The starting design is an 87-residue minibinder against the sporulation protein YqfC from Eubacteriales.

Target sequence: MSSKKKPLYYKMTQAMEIPDDLTLGAVLVSLTGQEEAFIENYRGIIEYTDSRLMLATKTCKLEILGKHLVIMYYTSDELKVRGHIEQINYL

Starting binder: SEPSLSAEEVDKFLKMAVKETREAEKEGKISEEKANEHIKLMFKANQEFLKKGGSFQKYLEKYGIEVVEVKKEGNKVTLIVRFKDDN

Here is the predicted structure of the unmutated complex.
């Protein structure tokens, strides 16, 4: 039985951003075995469940299928997901 | 009336929320399992928001994420949410 913790909360305070440059960049996917994927040059996340991560990219949708998928980082530049990766599809 | 949030504003919130959630985990304030759960719930809310439109805040509340504050002041957006940690 853990002690009572203070509520965890998230705050977004953001100036209106300058529109992104129109940079032609291919989505980059780097795998460490089947346990980790590191993705760059994505536009955003369309869907994320335990078994599916789908990303918008400049030219296509990128779909990662697997089990126990967990987003470790999601920044403007980088996304890292861990789990058991079974397929990578370009849709 | 509460302000509406755009898909772009929600995406920025999610990026900050993932970062803060992982930092809280690294600092021992929440377990890895809870951090993963919080992140998944926020993305479930976003998935419904992207599919159905409407209010992101309402989808957060549907998934048990209390919206503490939302406001826009010029180009500044404030969204503060809270998870219960009482298991």
């Amino acid at each position: 039985m853990s002690s009572k913790k203070k509520p965890l909360y998230y705050k977004m305070t953001q100036a209106m951003e300058i529109p992104d440059d129109l940079t032609l960049g291919a989505v980059l996917v780097s795998l460490t075995g089947q346990e980790e994927a590191f993705i760059e040059n994505y536009r955003g996340i369309i869907e994320y469940t335990d078994s599916r991560l789908m990303l918008a990219t400049k030219t296509c949708k990128l779909e990662i299928l697997g089990k126990h998928l967990v987003i470790m980082y999601y920044t403007s530049d980088e996304l890292k997901v861990r789990g058991h990766i079974e397929q990578i599809n370009y849709l | 009336s509460e302000p509406s949030l755009s898909a772009e504003e929600v995406d920025k919130f999610l990026k900050m929320a993932v970062k803060e959630t992982r930092e809280a985990e690294k600092e021992g304030k929440i377990s890895e399992e809870k951090a993963n759960e919080h992140i998944k719930l926020m993305f479930k809310a976003n998935q419904e928001f992207l599919k159905k439109g409407g209010s992101f805040q309402k989808y957060l509340e549907k998934y048990g994420i209390e919206v503490v504050e939302v406001k826009k002041e010029g180009n500044k957006v404030t969204l503060i949410v809270r998870f219960k940690d009482d298991n």

The binder's second strand pairs with the target's backbone around Tyr10 to Thr13. Its first two helices contact target Tyr10 and a separate patch that includes Tyr48, Ile71 and Tyr74. All structures and effects here come from comparing computer predictions, not from measurements.

## Round 1

Problem: Binder Phe43 rests against target Ile45, Tyr48, Ile71 and Tyr74. What does Phe43 to Leu do?

Solution: Predicted affinity decreases sharply, and the start remains the running best. No reliable binding arrangement emerges; leucine probably cannot reproduce the ring's fit in this hydrophobic patch.

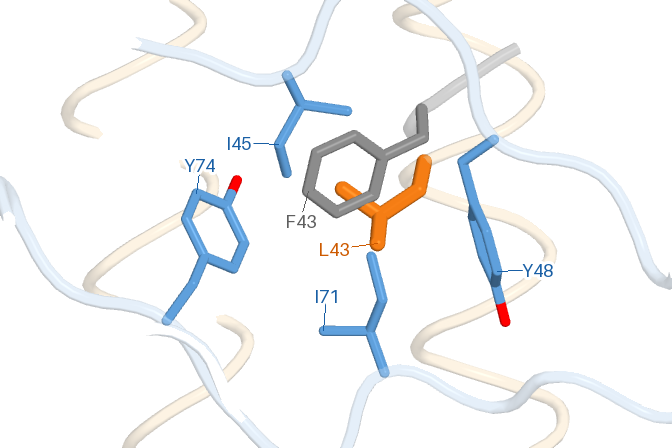
Phe43 to Leu beside target Ile45, Tyr48, Ile71 and Tyr74, with the old side chain gray, the new orange and the target blue. These views use one predicted model apiece and draw its polar contacts as dashes; the text follows the consensus of the predictions, so the two can differ.

## Round 2

Problem: Binder Phe43 occupies that patch, Lys76 touches target Thr13, and Asp85 grazes target Lys5. What about Phe43 to Trp, Lys76 to Arg and Asp85 to Leu?

Solution: The trio ranks far lower and is dropped. Its placement is uncertain. Tryptophan may be too bulky, but its effect is not isolated.

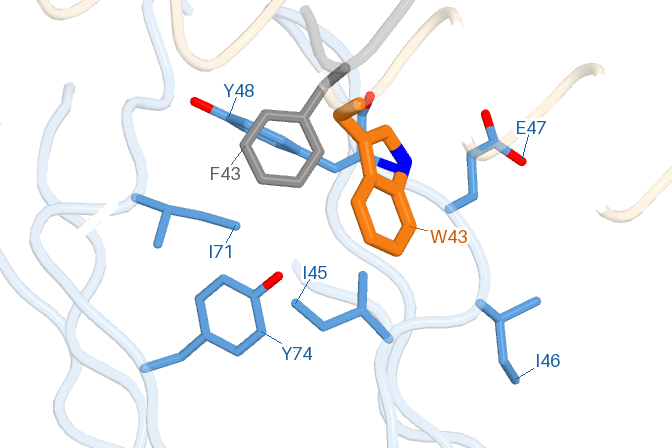
Phe43 to Trp near target Ile45, Tyr48, Ile71 and Tyr74.

## Round 3

Problem: Binder Lys15, in the first helix, lies along target Tyr74, Thr75 and Ser76. How does Lys15 to Ser fare?

Solution: It is predicted to weaken binding greatly, so lysine stays. The complex cannot be modelled reliably; lysine's reach and charge may both matter.

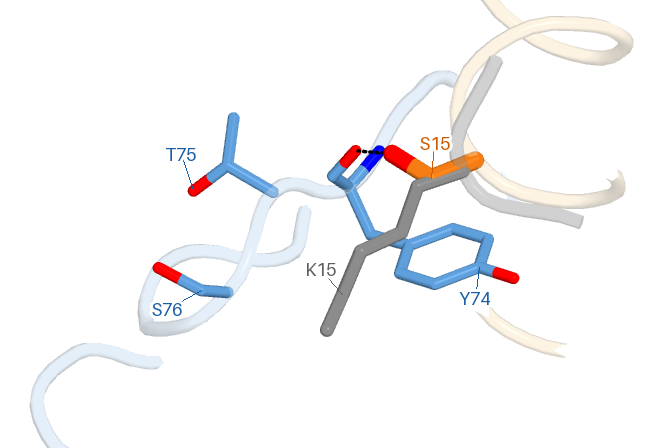
Lys15 to Ser beside target Tyr74, Thr75 and Ser76.

## Round 4

Problem: In the same helix, Glu20 touches target Tyr10. What follows from Glu20 to Gln?

Solution: Predicted affinity increases, making this the running best. Glutamine keeps that contact, touches target Lys11 and hydrogen-bonds to its backbone. Unlike a charged carboxylate, its amide can donate a hydrogen bond, which may explain the gain.

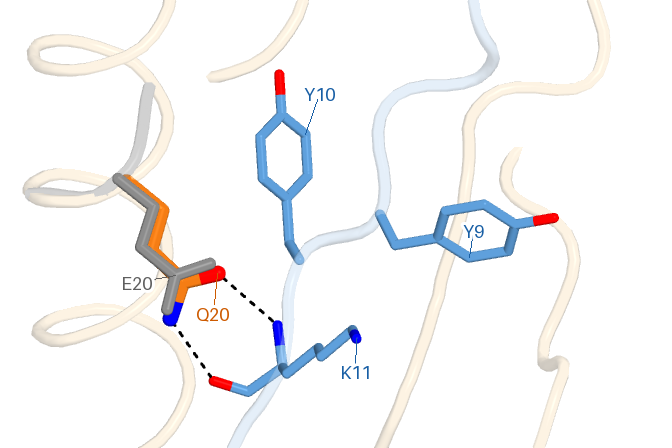
Glu20 to Gln with target Tyr9, Tyr10 and Lys11.

## Round 5

Problem: Binder Phe13 leans on target Tyr10 and Met12. How does Phe13 to Ile compare?

Solution: It ranks lower and is discarded. Isoleucine retains only target Met12, suggesting that the ring is needed to span both residues.

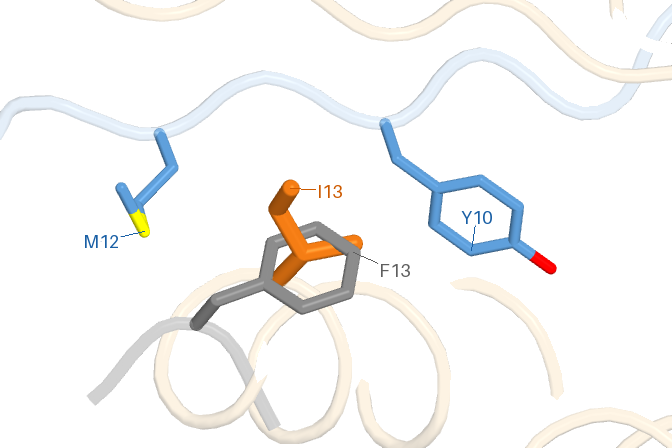
Phe13 to Ile beside target Tyr10 and Met12.

## Round 6

Problem: Binder loop residue Asn75 touches target Ala15 and pairs backbones with target Met16. What does Asn75 to Glu do?

Solution: Predicted affinity is essentially unchanged, and asparagine stays. The alanine contact goes, but the backbone hydrogen bond survives and is probably what counts.

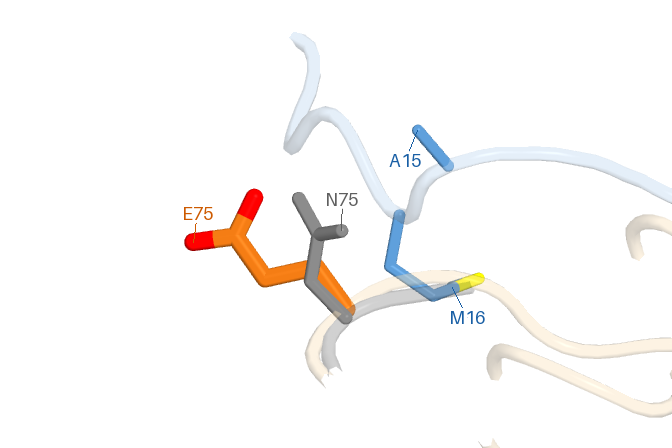
Asn75 to Glu near target Ala15 and Met16.

## Round 7

Problem: Glu9, early in the binder's first helix, contacts target Met16. What about Glu9 to Gln?

Solution: It ranks about level and is not kept. Gln9 meets target Gln14, hydrogen-bonding through its own backbone, while binder Phe13 loses target Tyr10. Gains and losses may cancel.

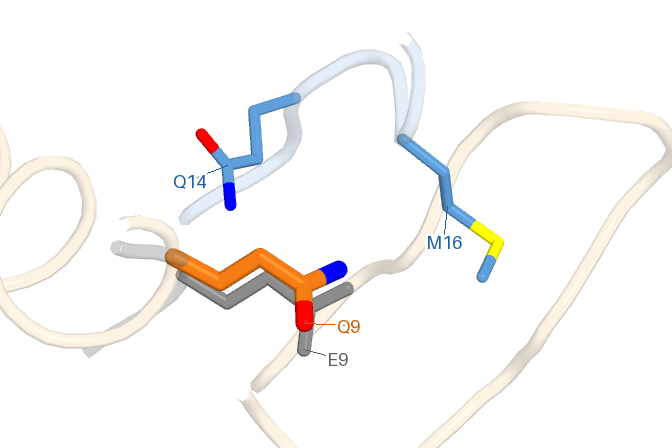
Glu9 to Gln with target Gln14 and Met16.

## Round 8

Problem: Binder Glu8 touches target Met16 and Pro19, Lys15 lines target Tyr74 through Ser76, and Arg22 hydrogen-bonds to the target backbone at Ile71 and Met72. How do Glu8 to Trp, Lys15 to Arg and Arg22 to Tyr fare?

Solution: The set is computed to be highly unfavorable and is rejected. No dependable structure results. Losing Arg22's hydrogen bonds is one possible cause, though any of the edits could contribute.

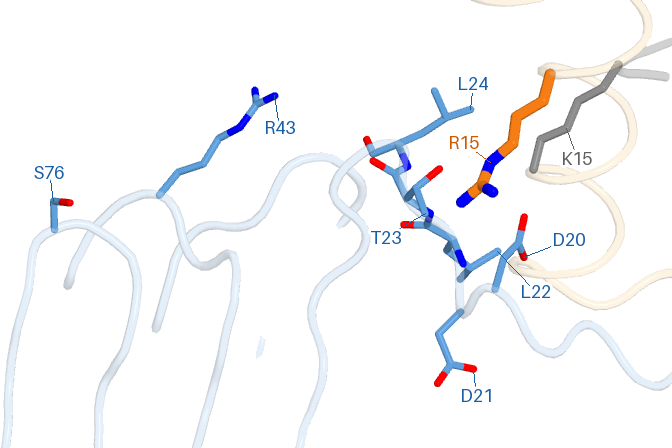
Lys15 to Arg near target Asp20 through Leu24, Arg43 and Ser76.

## Round 9

Problem: Ile80, on the binder's pairing strand, contacts target Tyr9 and Lys11. What happens with Ile80 to Val?

Solution: Predicted affinity holds steady, and isoleucine remains. Valine, also branched and suited to strands, keeps both contacts, so the extra carbon seems dispensable.

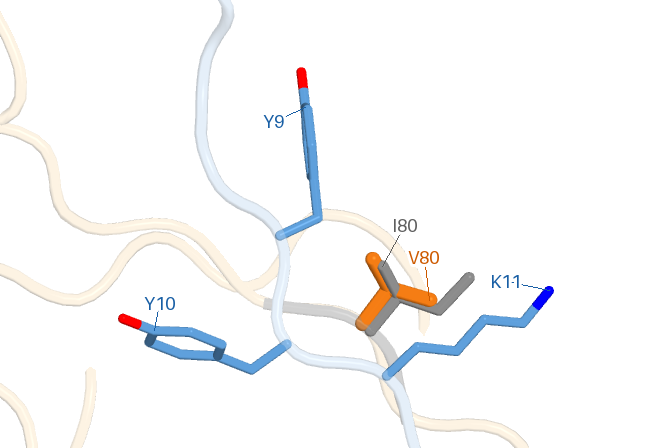
Ile80 to Val beside target Tyr9, Tyr10 and Lys11.

## Round 10

Problem: Val18, in the binder's first helix, sits against target Tyr73 and Tyr74. What does Val18 to Met do?

Solution: It is predicted to diminish binding severely, so valine stays. The binder has no clear placement; perhaps the longer side chain crowds a snug site.

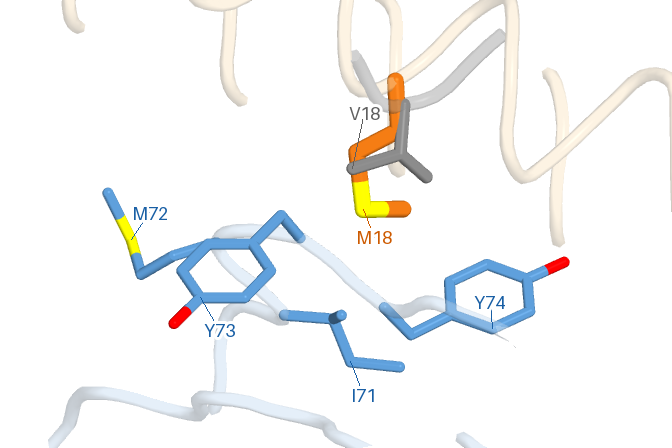
Val18 to Met beside target Ile71 through Tyr74.

## Round 11

Problem: Binder Phe43 reaches from the second helix to target Ile45, Tyr48, Ile71 and Tyr74. How does Phe43 to Ile compare?

Solution: This variant ranks far lower and is dropped. Isoleucine keeps the other contacts but misses target Ile45, and binder Asp11 loses its hydrogen bond to target Tyr74. The patch appears to suit phenylalanine's size and flat shape.

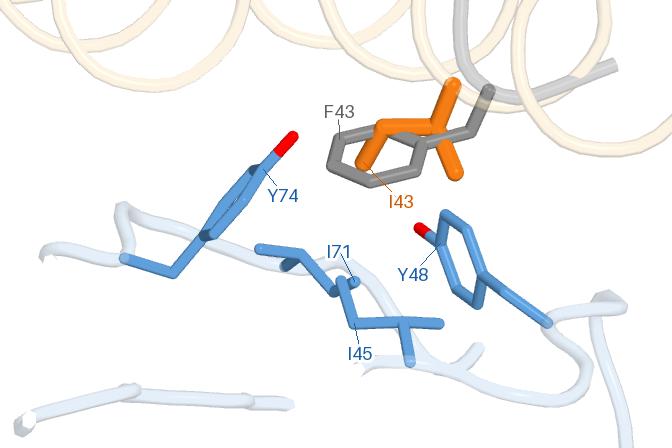
Phe43 to Ile among target Ile45, Tyr48, Ile71 and Tyr74.

## Round 12

Problem: Binder Glu8 touches target Met16 and Pro19, Met42 meets target Tyr10, and first-strand Ile65 has no consistent partner. What about Glu8 to Leu, Met42 to Phe and Ile65 to Tyr?

Solution: Together they are predicted to strengthen binding, and all enter the running best. Leucine keeps the same nonpolar partners, which plausibly suit it better than glutamate. Both new rings contact target Tyr10, while binder Ala17 and Thr21 let go of it. Aromatic packing may help, but no single edit can be credited.

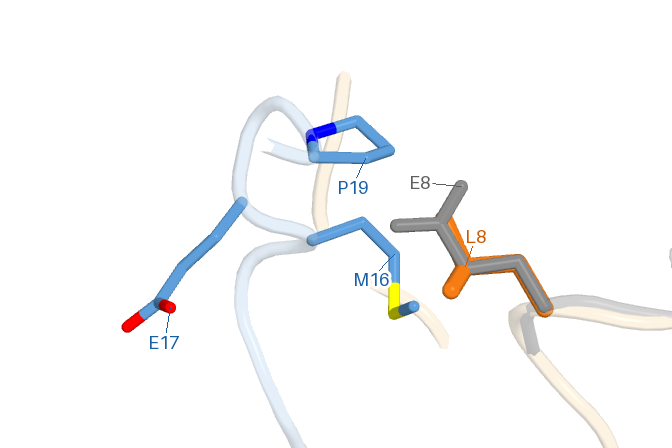
Glu8 to Leu with target Met16, Glu17 and Pro19.

## Round 13

Problem: Binder Asp11 hydrogen-bonds to target Tyr74, Ala24 touches target Leu8, and Asp86 brushes target Pro7. How do Asp11 to Pro, Ala24 to Lys and Asp86 to Leu fare?

Solution: Predicted affinity decreases, and none is kept. Lys24 adds contact with target Tyr10 and a hydrogen bond to target Tyr9's backbone, but Pro11 and Leu86 make no lasting contacts. The lost aspartate bond, or helix strain from proline, may outweigh those gains.

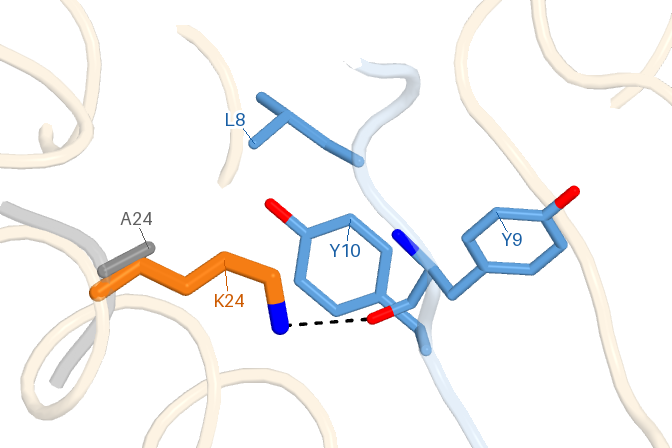
Ala24 to Lys beside target Leu8, Tyr9 and Tyr10.

## Round 14

Problem: Binder Ile30 contacts target Leu8, Leu50 meets target Ile46, and Asp86 skims target Pro7. What follows from Ile30 to Met, Leu50 to Phe and Asp86 to Tyr?

Solution: The combination is computed to be about neutral and is set aside. Met30 only grazes target Tyr10, Phe50 disengages, and Tyr86's backbone hydrogen-bonds to target Lys5. Binder Thr21 regains its bond to target Tyr10, so new hydrogen bonds may offset lost packing.

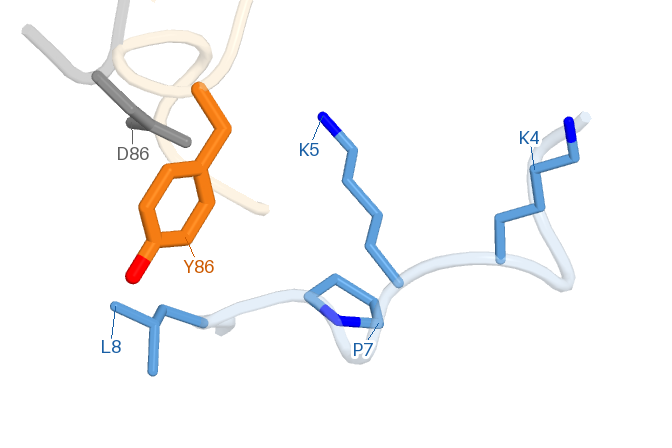
Asp86 to Tyr near target Lys4, Lys5, Pro7 and Leu8.

## Round 15

Problem: Binder Asn75 still touches target Ala15 and pairs with target Met16. What does Asn75 to Glu do in the current running best?

Solution: Again the ranking hardly moves, and asparagine stays. The backbone bond persists without the alanine contact, suggesting the side chain contributes little.

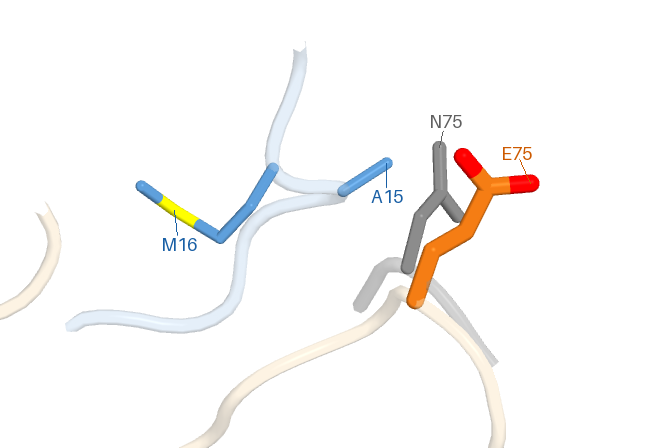
Asn75 to Glu beside target Ala15 and Met16.

## Round 16

Problem: Binder Phe13 spans target Tyr10 and Met12, Val81 touches and pairs backbones with target Tyr10, and Arg82 contacts target Tyr9. What about Phe13 to Trp, Val81 to Ile and Arg82 to Trp?

Solution: Predicted affinity decreases steeply, and the edits are discarded. Trp13 loses target Met12, Ile81 loses the backbone bond, and Trp82 shifts to target Pro7. The combined bulk probably disturbs the strand pairing.

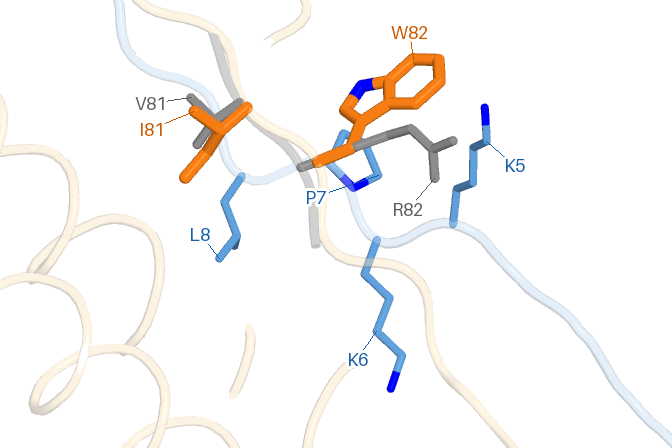
Arg82 to Trp and Val81 to Ile near target Lys5 through Leu8, with the old binder overlaid on the new pose.

## Round 17

Problem: Binder Lys15 runs alongside target Tyr74, Thr75 and Ser76. How does Lys15 to Leu fare?

Solution: It is computed to be strongly unfavorable, so lysine remains. Leucine gains a backbone hydrogen bond to target Tyr74 but misses target Ser76. Binder Asp11 and Val18 also lose target Tyr74 and Tyr73, respectively. As with serine, the missing long, amine-tipped chain may be responsible.

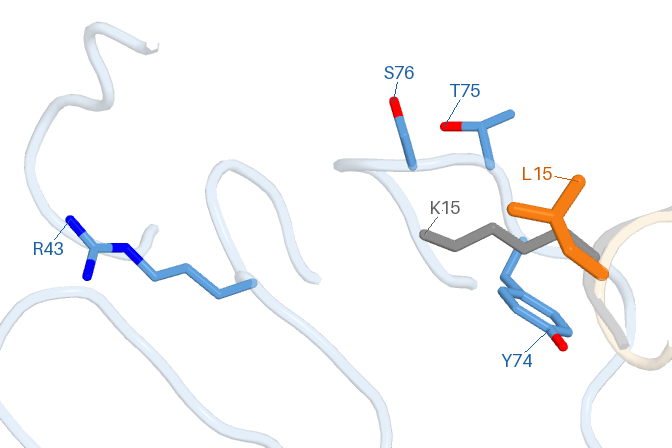
Lys15 to Leu with target Arg43, Tyr74, Thr75 and Ser76.

## Round 18

Problem: Gln47, in the binder's second helix, touches and hydrogen-bonds to target Glu47. What does Gln47 to Lys do?

Solution: The edit is predicted to boost binding and joins the running best. Lysine keeps the contact and forms a salt bridge with the glutamate, so charge pairing is the likely reason.

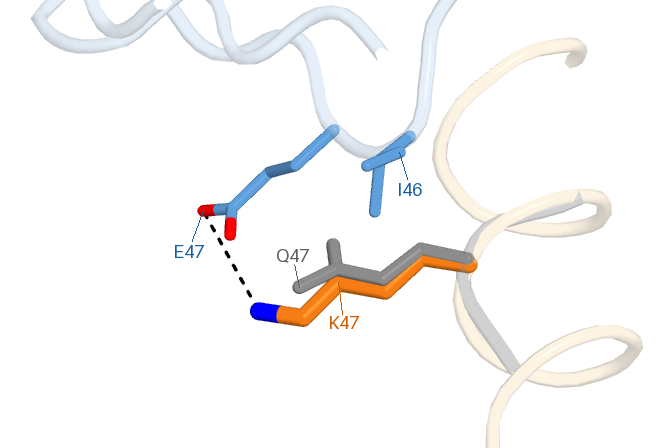
Gln47 to Lys beside target Ile46 and Glu47.

## What the predictions favor

The overall best design ranks far higher than the start and carries Glu8 to Leu, Glu20 to Gln, Met42 to Phe, Gln47 to Lys and Ile65 to Tyr.

Final binder: SEPSLSALEVDKFLKMAVKQTREAEKEGKISEEKANEHIKLFFKANKEFLKKGGSFQKYLEKYGYEVVEVKKEGNKVTLIVRFKDDN

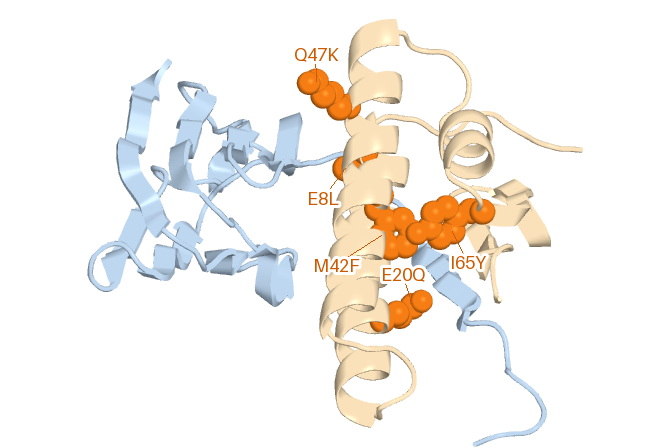
The final complex, with the target pale blue, the binder pale orange and side chains that differ from the start as orange spheres.

Around target Tyr48 and Tyr74, the predictions favor phenylalanine at binder position 43, compact valine at 18 and long, charged lysine at 15, with a positive charge at 47 facing target Glu47. Hydrogen-bonding binder residues Asp11 and Arg22 look worth keeping, although neither is edited alone.

Along the target's early strand, they favor intact backbone pairing through binder positions 75 to 81, phenylalanine at 13 and an amide at 20. Leucine at 8 and aromatic rings at 42 and 65 are favored as a group. Binder positions 9, 75 and 80 tolerate the substitutions tried.

The predictions argue against aliphatic replacements for binder Phe13 or Phe43, a longer residue at 18 and shorter, uncharged ones at 15. More tentatively, they also disfavor proline at 11 and added bulk at 13, 81 and 82 together.